Biochemist: What surface does this binder cover? The target is a SKP1-like protein from Camelineae, and the starting design is a 67-residue minibinder.

Target: MSAKIIKLKSSDGESFEIKEEAARQSQTIFHLIDDDCTDKEIPVPNVTGKILSMVVEYLNKHHVGDANPSTDEDLKKWDAEFMQIDQSTIFDLIMAANHLNIKSLTDLTCQTVADMIKEETPKQIRQRFNIENDFTPEEEKAVLKNYQKAFE

Starting design: MIYLRKRLLKLAAEIVLQKEDAGEDEVVDFIIALYQLIEFITGEKRKKREKRMKMFNEILKELRKSR

A model of the two together, with the target as the first chain:
Amino acid sequence: MSAKIIKLKSSDGESFEIKEEAARQSQTIFHLIDDDCTDKEIPVPNVTGKILSMVVEYLNKHHVGDANPSTDEDLKKWDAEFMQIDQSTIFDLIMAANHLNIKSLTDLTCQTVADMIKEETPKQIRQRFNIENDFTPEEEKAVLKNYQKAFE
Amino acid sequence: MIYLRKRLLKLAAEIVLQKEDAGEDEVVDFIIALYQLIEFITGEKRKKREKRMKMFNEILKELRKSR
């Protein structure tokens, strides 16, 4: 059997095509293509065309085809360049990767956020993401208690 | 959502373990900021905070054991 093409439709109506081999990296999409209805467009709800195009690009880069696959070094460099995007786009990718069950993309995007904040103070983190501290004194006490128990 | 929550909490625990020189109050404030960030990213409700704190503590203990 030759490679099949899977058709995807974003929440805002943009259409994309991807090889079945690349689509298998998404367990959500893969479960949908096990039916005999491979001619249909698979809707991807809550994922805009902008974000879905990035997901497709990622899947195409990371799948193993019948040619030489990218080396680990090539993929690391490509991933670093791929993550040169603003934080709102990273968050949209986190949610899309999670929704589509693309574990490697979830790991990449989450690690990118962790790397952004690991050297920041709590104040800097809250400012970066426009987050207010809404923990009550009781909740703060619970956090302290839990932390102390982890080192007992 | 389960995988995402666990992955984010594990990353948070790894960051917290790197704060060996920080005082307890500073580390607690950092943990709170990380919980709030995770809520922001996932949209999970604040009423689930106790469940997330329990999972975080289990992950933190496991990371300390593994060296």

Structural biologist: It covers the target's C-terminal helices and the loops between them, mixing hydrophobic patches with charged residues. The binder's first helix lies along the target's I94 to K118, its second runs from F91 across to Y147, and its third follows D134 to F151. All structures and binding changes here are computed predictions, unconfirmed by measurement.

Biochemist: Each trial edits the best design so far, the parent. Should the first, K19R, be considered a downgrade?

Structural biologist: No, it is predicted to be a lateral move. In the loop after helix 1, lysine hydrogen bonds to the backbone of the target's K118. Arginine does too and also reaches the E120 backbone, to no evident benefit. The parent stays.

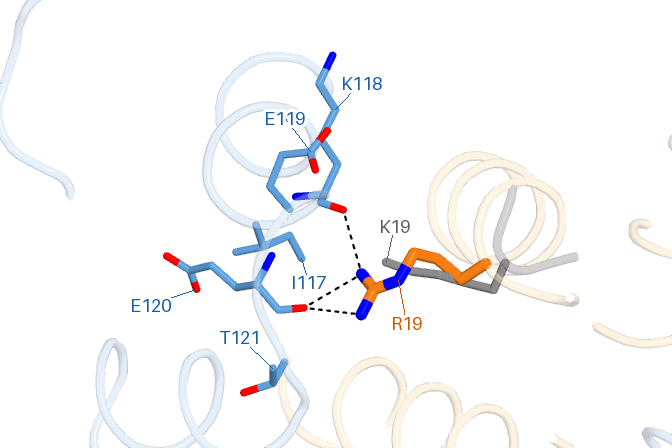
K19R near the target's K118 and E120, with the old side chain gray, the new one orange and target residues blue. In every panel, a dashed line is a polar contact in that particular model; the text counts only contacts that most of the models share.

Biochemist: True or false: I15V, E24R and I32R together would cost some binding.

Structural biologist: True, binding is predicted to fall, so they are dropped. In helix 1, valine loses the target's A114 and I117. In helix 2, R24 gives up the hydrogen bond to the target's Q148, and R32 brings a positive charge near the target's R126. Any of these could hurt.

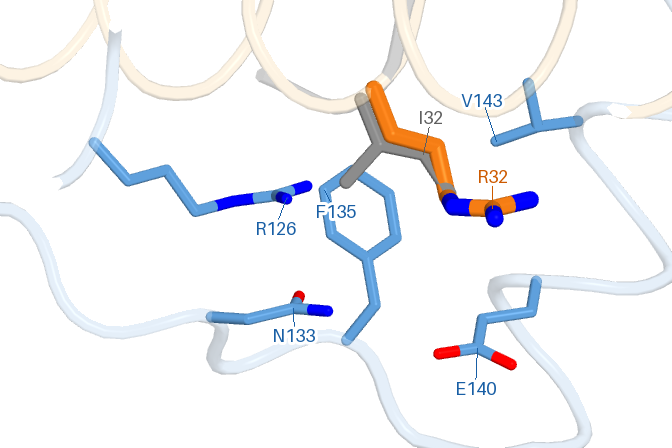
I32R with the target's R126, F135, E140 and V143.

Biochemist: Is the binder worse after R64K?

Structural biologist: No, it is expected to bind about the same. Near the end of helix 3, lysine still touches the target's F151 but lacks arginine's hydrogen bond to the A150 backbone. That bond seems dispensable, though the parent keeps arginine.

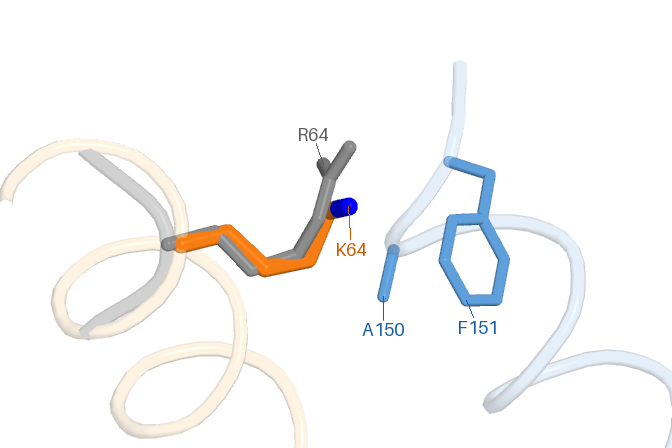
R64K beside the target's A150 and F151.

Biochemist: Characterise the effect of V27I.

Structural biologist: Neutral: predicted binding is unaltered. Both branched side chains rest against the target's Y147 from helix 2, and the extra carbon finds no new partner. The edit is set aside.

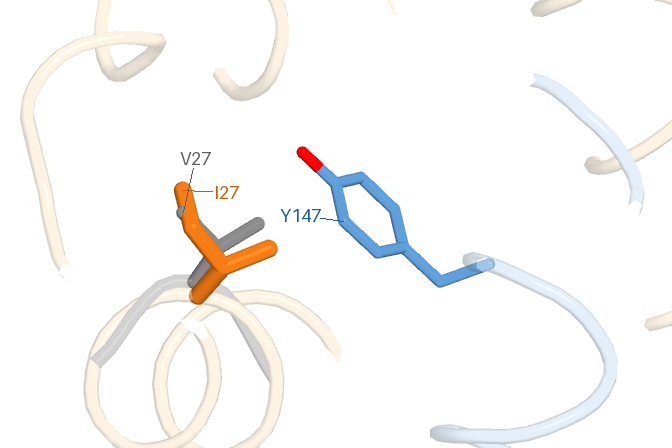
V27I next to the target's Y147.

Biochemist: Is I15V on its own a downgrade from the parent?

Structural biologist: Yes, a predicted downgrade, and it is rejected. Isoleucine spans the target's A114, I117 and K118, whereas valine reaches only K118. The missing carbon probably leaves this hydrophobic patch underfilled. That could account for the earlier combined loss, without clearing E24R or I32R.

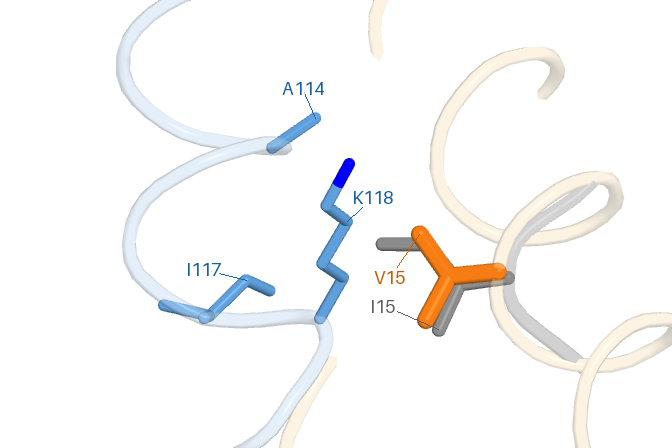
I15V with the target's A114, I117 and K118.

Biochemist: True or false: Y3F, L11M and I41Y would weaken binding.

Structural biologist: True, the modelled binding is weaker, and the parent stands. In helix 1, F3 lacks the hydroxyl that bonded to the target's D107, and M11 trades the target's C110 and Q111 for V113. In helix 2, Y41 keeps the target's F91 and I94 and adds V113 and F129. Those additions do not rescue the set, and no single edit can be blamed.

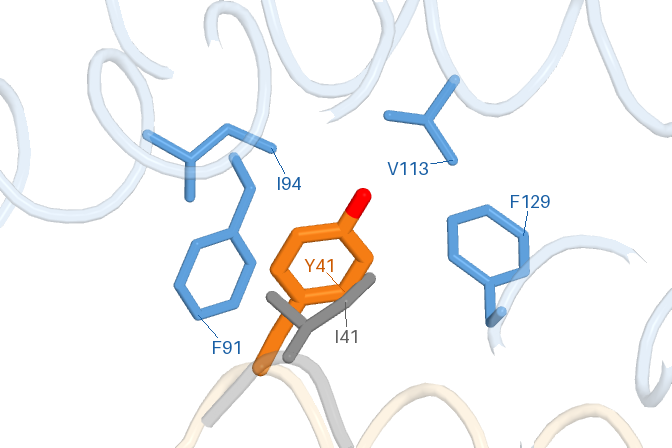
I41Y among the target's F91, I94, V113 and F129.

Biochemist: Does M55Q make this a worse binder?

Structural biologist: No, predicted binding is about the same. Neither residue at this helix 3 position makes lasting contact with the target, which probably explains the indifference. Methionine stays.

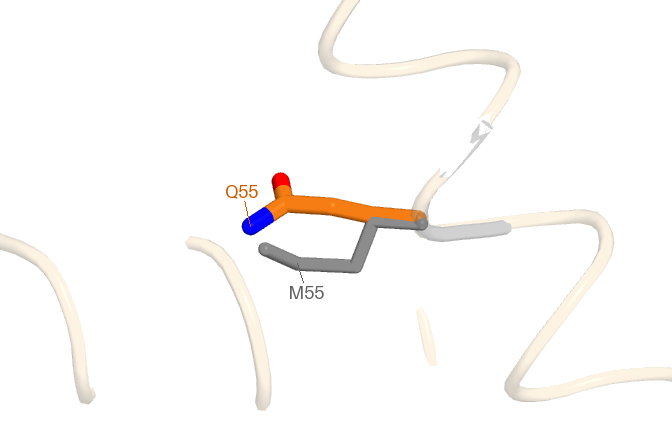
M55Q, with no target residue close enough to be drawn.

Biochemist: How would you characterise F40Y?

Structural biologist: Neutral in the prediction, and not adopted. Late in helix 2, either ring lies against the target's F91 and I131, and the added hydroxyl picks up no hydrogen bond to the target.

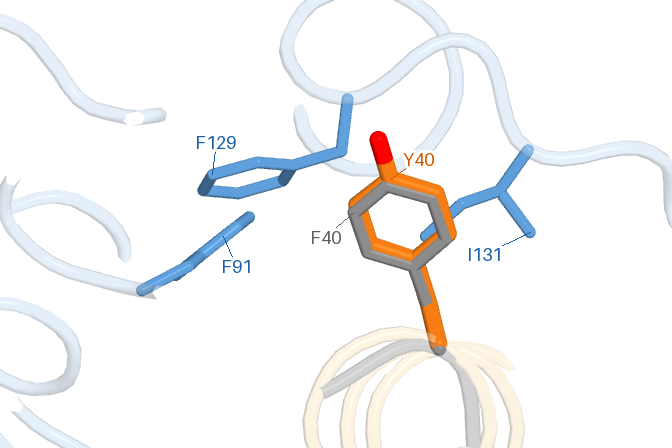
F40Y with the target's F91, F129 and I131.

Biochemist: Should F40K count as a downgrade?

Structural biologist: No, it is a predicted upgrade and becomes the parent. The ring's contacts with the target's F91 and I131 disappear, and lysine hydrogen bonds to the backbone of the target's N130. A flexible side chain may suit this loop edge better than a rigid ring, although the edit cannot separate gaining the bond from losing the ring.

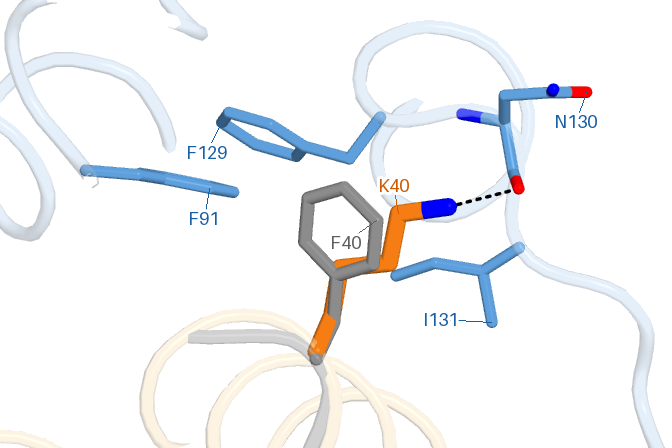
F40K near the target's F91, N130 and I131.

Biochemist: True or false: Q36K would cost this new parent some binding.

Structural biologist: False; binding is predicted to hold. From the middle of helix 2, glutamine hydrogen bonds to the target's R126, N133, D134 and the E132 backbone. Lysine replaces that network with a salt bridge to D134 while staying against I131 and F135. The charge pairing may compensate, but glutamine is retained.

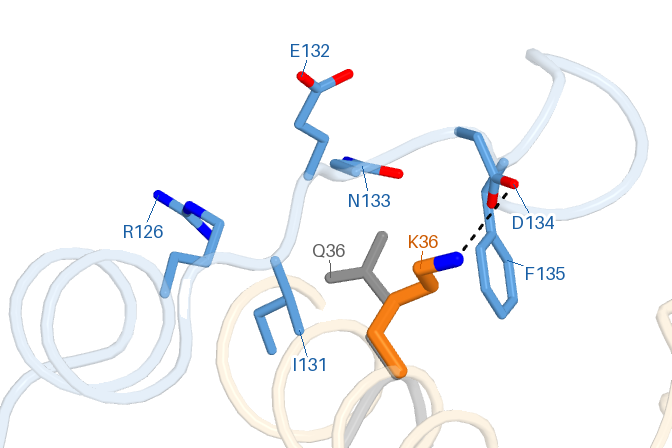
Q36K with the target's R126 and I131 through F135.

Biochemist: Is the binder worse with V28I, I41M and R46N?

Structural biologist: Yes, it is expected to bind worse, so they are discarded. In helix 2, I28 adds contact with the target's Y147, while M41 exchanges the target's I94 for V113. In helix 3, N46 gives up arginine's salt bridge to the target's E139 and its bond to the D134 backbone. Either altered packing or lost polar contacts could be responsible.

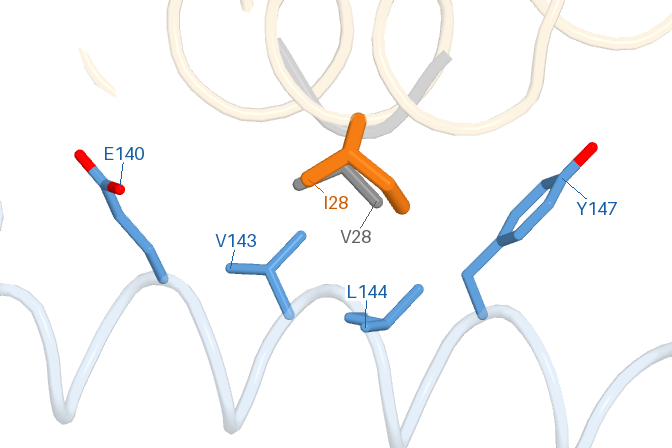
V28I with the target's V143, L144 and Y147.

Biochemist: Characterise what K40L does to binding.

Structural biologist: Neutral: computed binding matches the parent's, so lysine stays. Leucine loses the bond to the target's N130 and touches F91 and I131, as phenylalanine did. Lysine's hydrogen bond therefore looks optional, and its earlier gain may owe more to removing the aromatic ring.

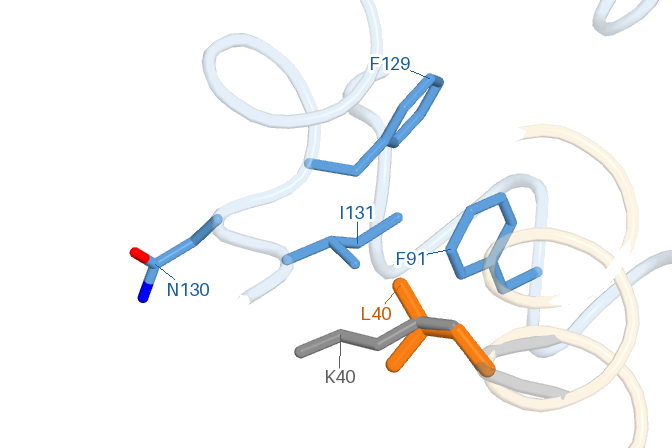
K40L near the target's F91, N130 and I131.

Biochemist: Do R7E, E24Q and R64N amount to a downgrade?

Structural biologist: Yes, the prediction is a downgrade, and none is kept. In helix 1, E7 turns a salt bridge with the target's D107 into a meeting of like charges. Q24 preserves the bond to the target's Q148 but shifts from L144 to Y147, and N64 scarcely reaches the target's A150 and F151. Repulsion is a plausible cause, though it is not isolated.

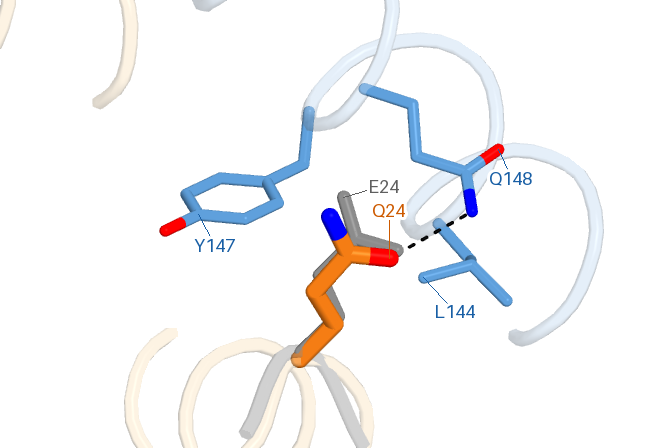
E24Q with the target's L144, Y147 and Q148.

Biochemist: True or false: L34F, L37Q and R49V would sacrifice some binding.

Structural biologist: True, and the predicted loss is large, so the parent stands. In helix 2, F34 makes firmer contact with the target's I117, but Q37 loses I117 and I131, putting a polar amide in a hydrophobic site. In helix 3, V49 forfeits the salt bridges to the target's D134 and E139 and only grazes F135. I suspect those two edits, without being able to divide the cost.

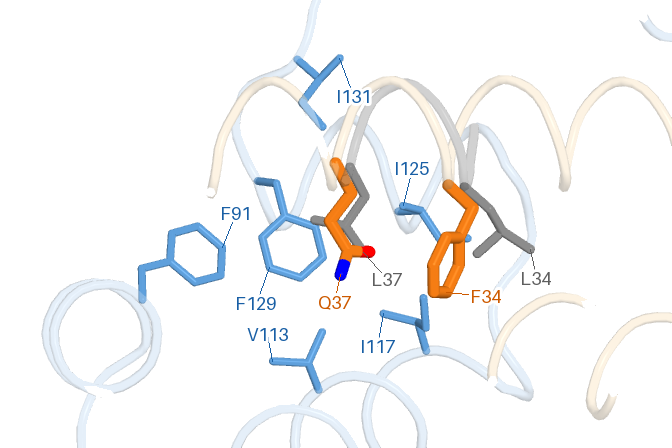
L37Q and L34F near the target's I117, I125, F129 and I131.

Biochemist: Is it a worse binder after F30Q, I32M and M53T?

Structural biologist: Yes, it binds worse in the model, and the edits are dropped. In helix 2, Q30 keeps the target's P122 but loses I125, while M32 keeps isoleucine's partners. In helix 3, the short T53 loses the target's A142 and V143 and a backbone hydrogen bond with N146. The binder's I31 also loses the target's V143 and Y147, so thinner hydrophobic packing is a likely reason.

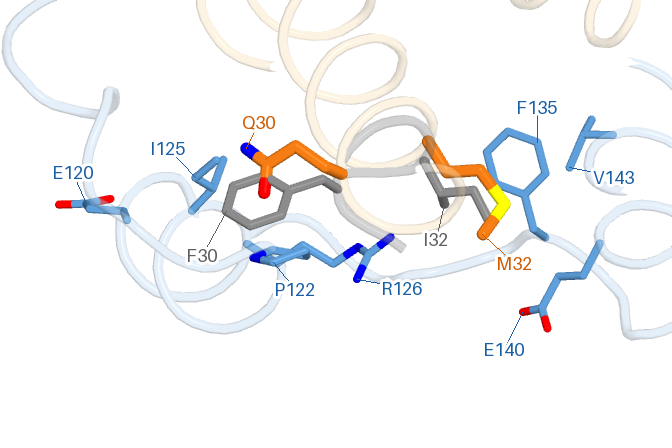
I32M and F30Q with the target's P122, I125, F135, E140 and V143.

Biochemist: What is the effect of L11H, K40M and R46F?

Structural biologist: Neutral: predicted binding is unchanged, as is the parent. H11 keeps leucine's contacts with the target's C110, Q111 and A114. M40 swaps the bond to the target's N130 for contact with F91 and F129, and F46 makes no steady contact at all. Unless the other edits compensate, R46's salt bridge matters little, which weakens the case against R46N earlier.

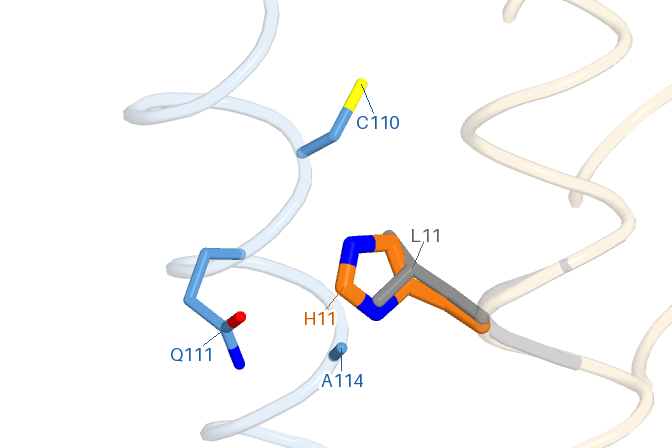
L11H beside the target's C110, Q111 and A114.

Biochemist: Should V27I, F30L and N57S together be considered a downgrade?

Structural biologist: No, they are a predicted upgrade, and all three enter the parent. I27 still meets the target's Y147, and L30 keeps the target's P122 while releasing I125. In helix 3, S57 hydrogen bonds to the backbone of the target's N146, a residue asparagine simply touched, although the binder's M53 loses its own bond there. V27I alone was neutral, which points to the other edits or the combination; the contacts do not settle which.

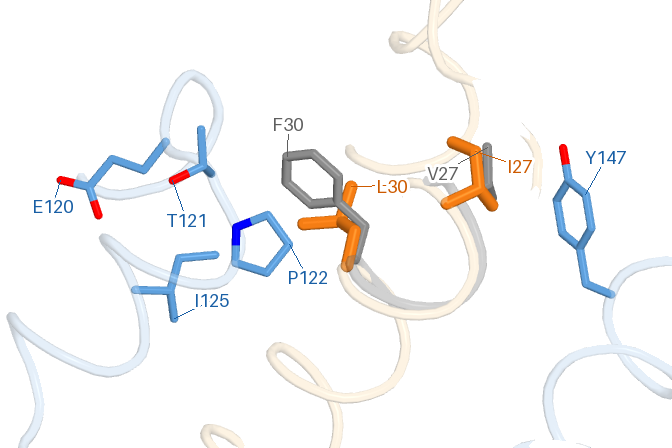
F30L and V27I with the target's P122, I125 and Y147.

Biochemist: True or false: R7Y, L30Y and L60R would cost binding.

Structural biologist: True, predicted binding falls sharply, and they are rejected. Y7 replaces the salt bridge to the target's D107 with a hydrogen bond, while the binder's Y3 loses its hold on the target's K103, T106 and D107. Y30 spreads over the target's E120 to P122 and I125. In helix 3, R60 leaves the target's Y147 and reaches N146 and K149. The new contacts may not make up for disturbing Y3 and removing a leucine from Y147.

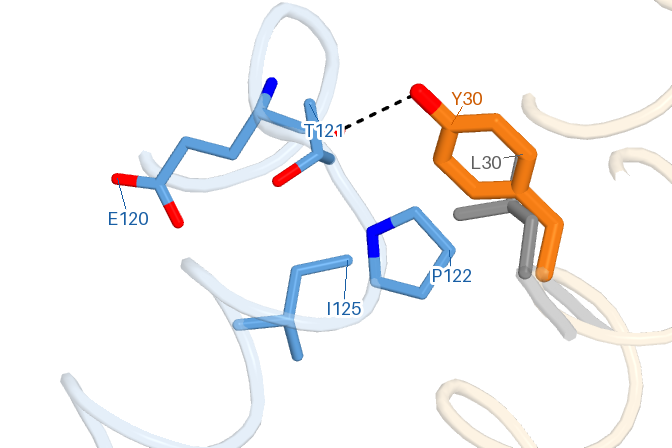
L30Y with the target's E120, T121, P122 and I125.

Biochemist: Which design comes out best overall?

Structural biologist: The one carrying V27I, F30L, F40K and N57S. It is predicted to bind better than the starting design, and its interface is modelled with confidence.

Final design: MIYLRKRLLKLAAEIVLQKEDAGEDEIVDLIIALYQLIEKITGEKRKKREKRMKMFSEILKELRKSR

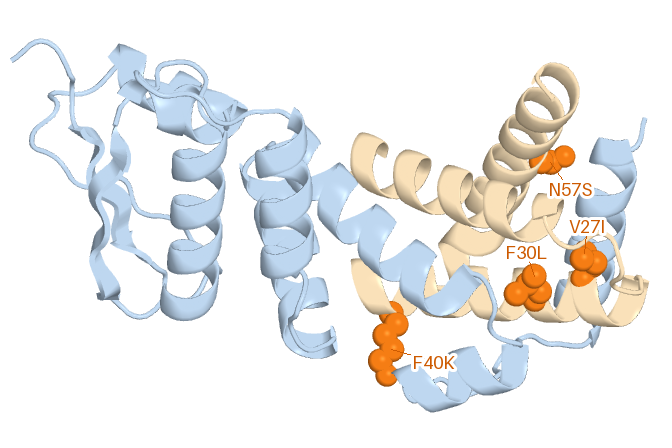
The final complex, with the target pale blue, the binder pale orange and the side chains that differ from the start as orange spheres.

Biochemist: So what does this target want from a binder?

Structural biologist: The predictions favor well-fitted hydrophobic side chains bordered by complementary charges. The clearest case is the binder's I15 against the target's A114 and I117, where even valine falls short. Combined edits more tentatively support keeping the binder's L37 by the target's F129 and I131, I41 by F91 and I94, M53 by A142 and V143, and L60 by Y147. Among polar contacts, they favor the binder's Y3 and R7 facing the target's D107, and R49 facing D134 and E139.

At binder position 40, lysine or leucine looks preferable to an aromatic ring. Position 36 accepts glutamine or lysine, and leucine at 30 with serine at 57 is favored as part of a set. Positions 19, 27, 55 and 64 tolerate the modest swaps tried. The predictions argue against shortening the hydrophobic anchors, making them polar, or placing like charges beside the target's D107 or R126, and extra contacts alone do not reliably improve predicted binding.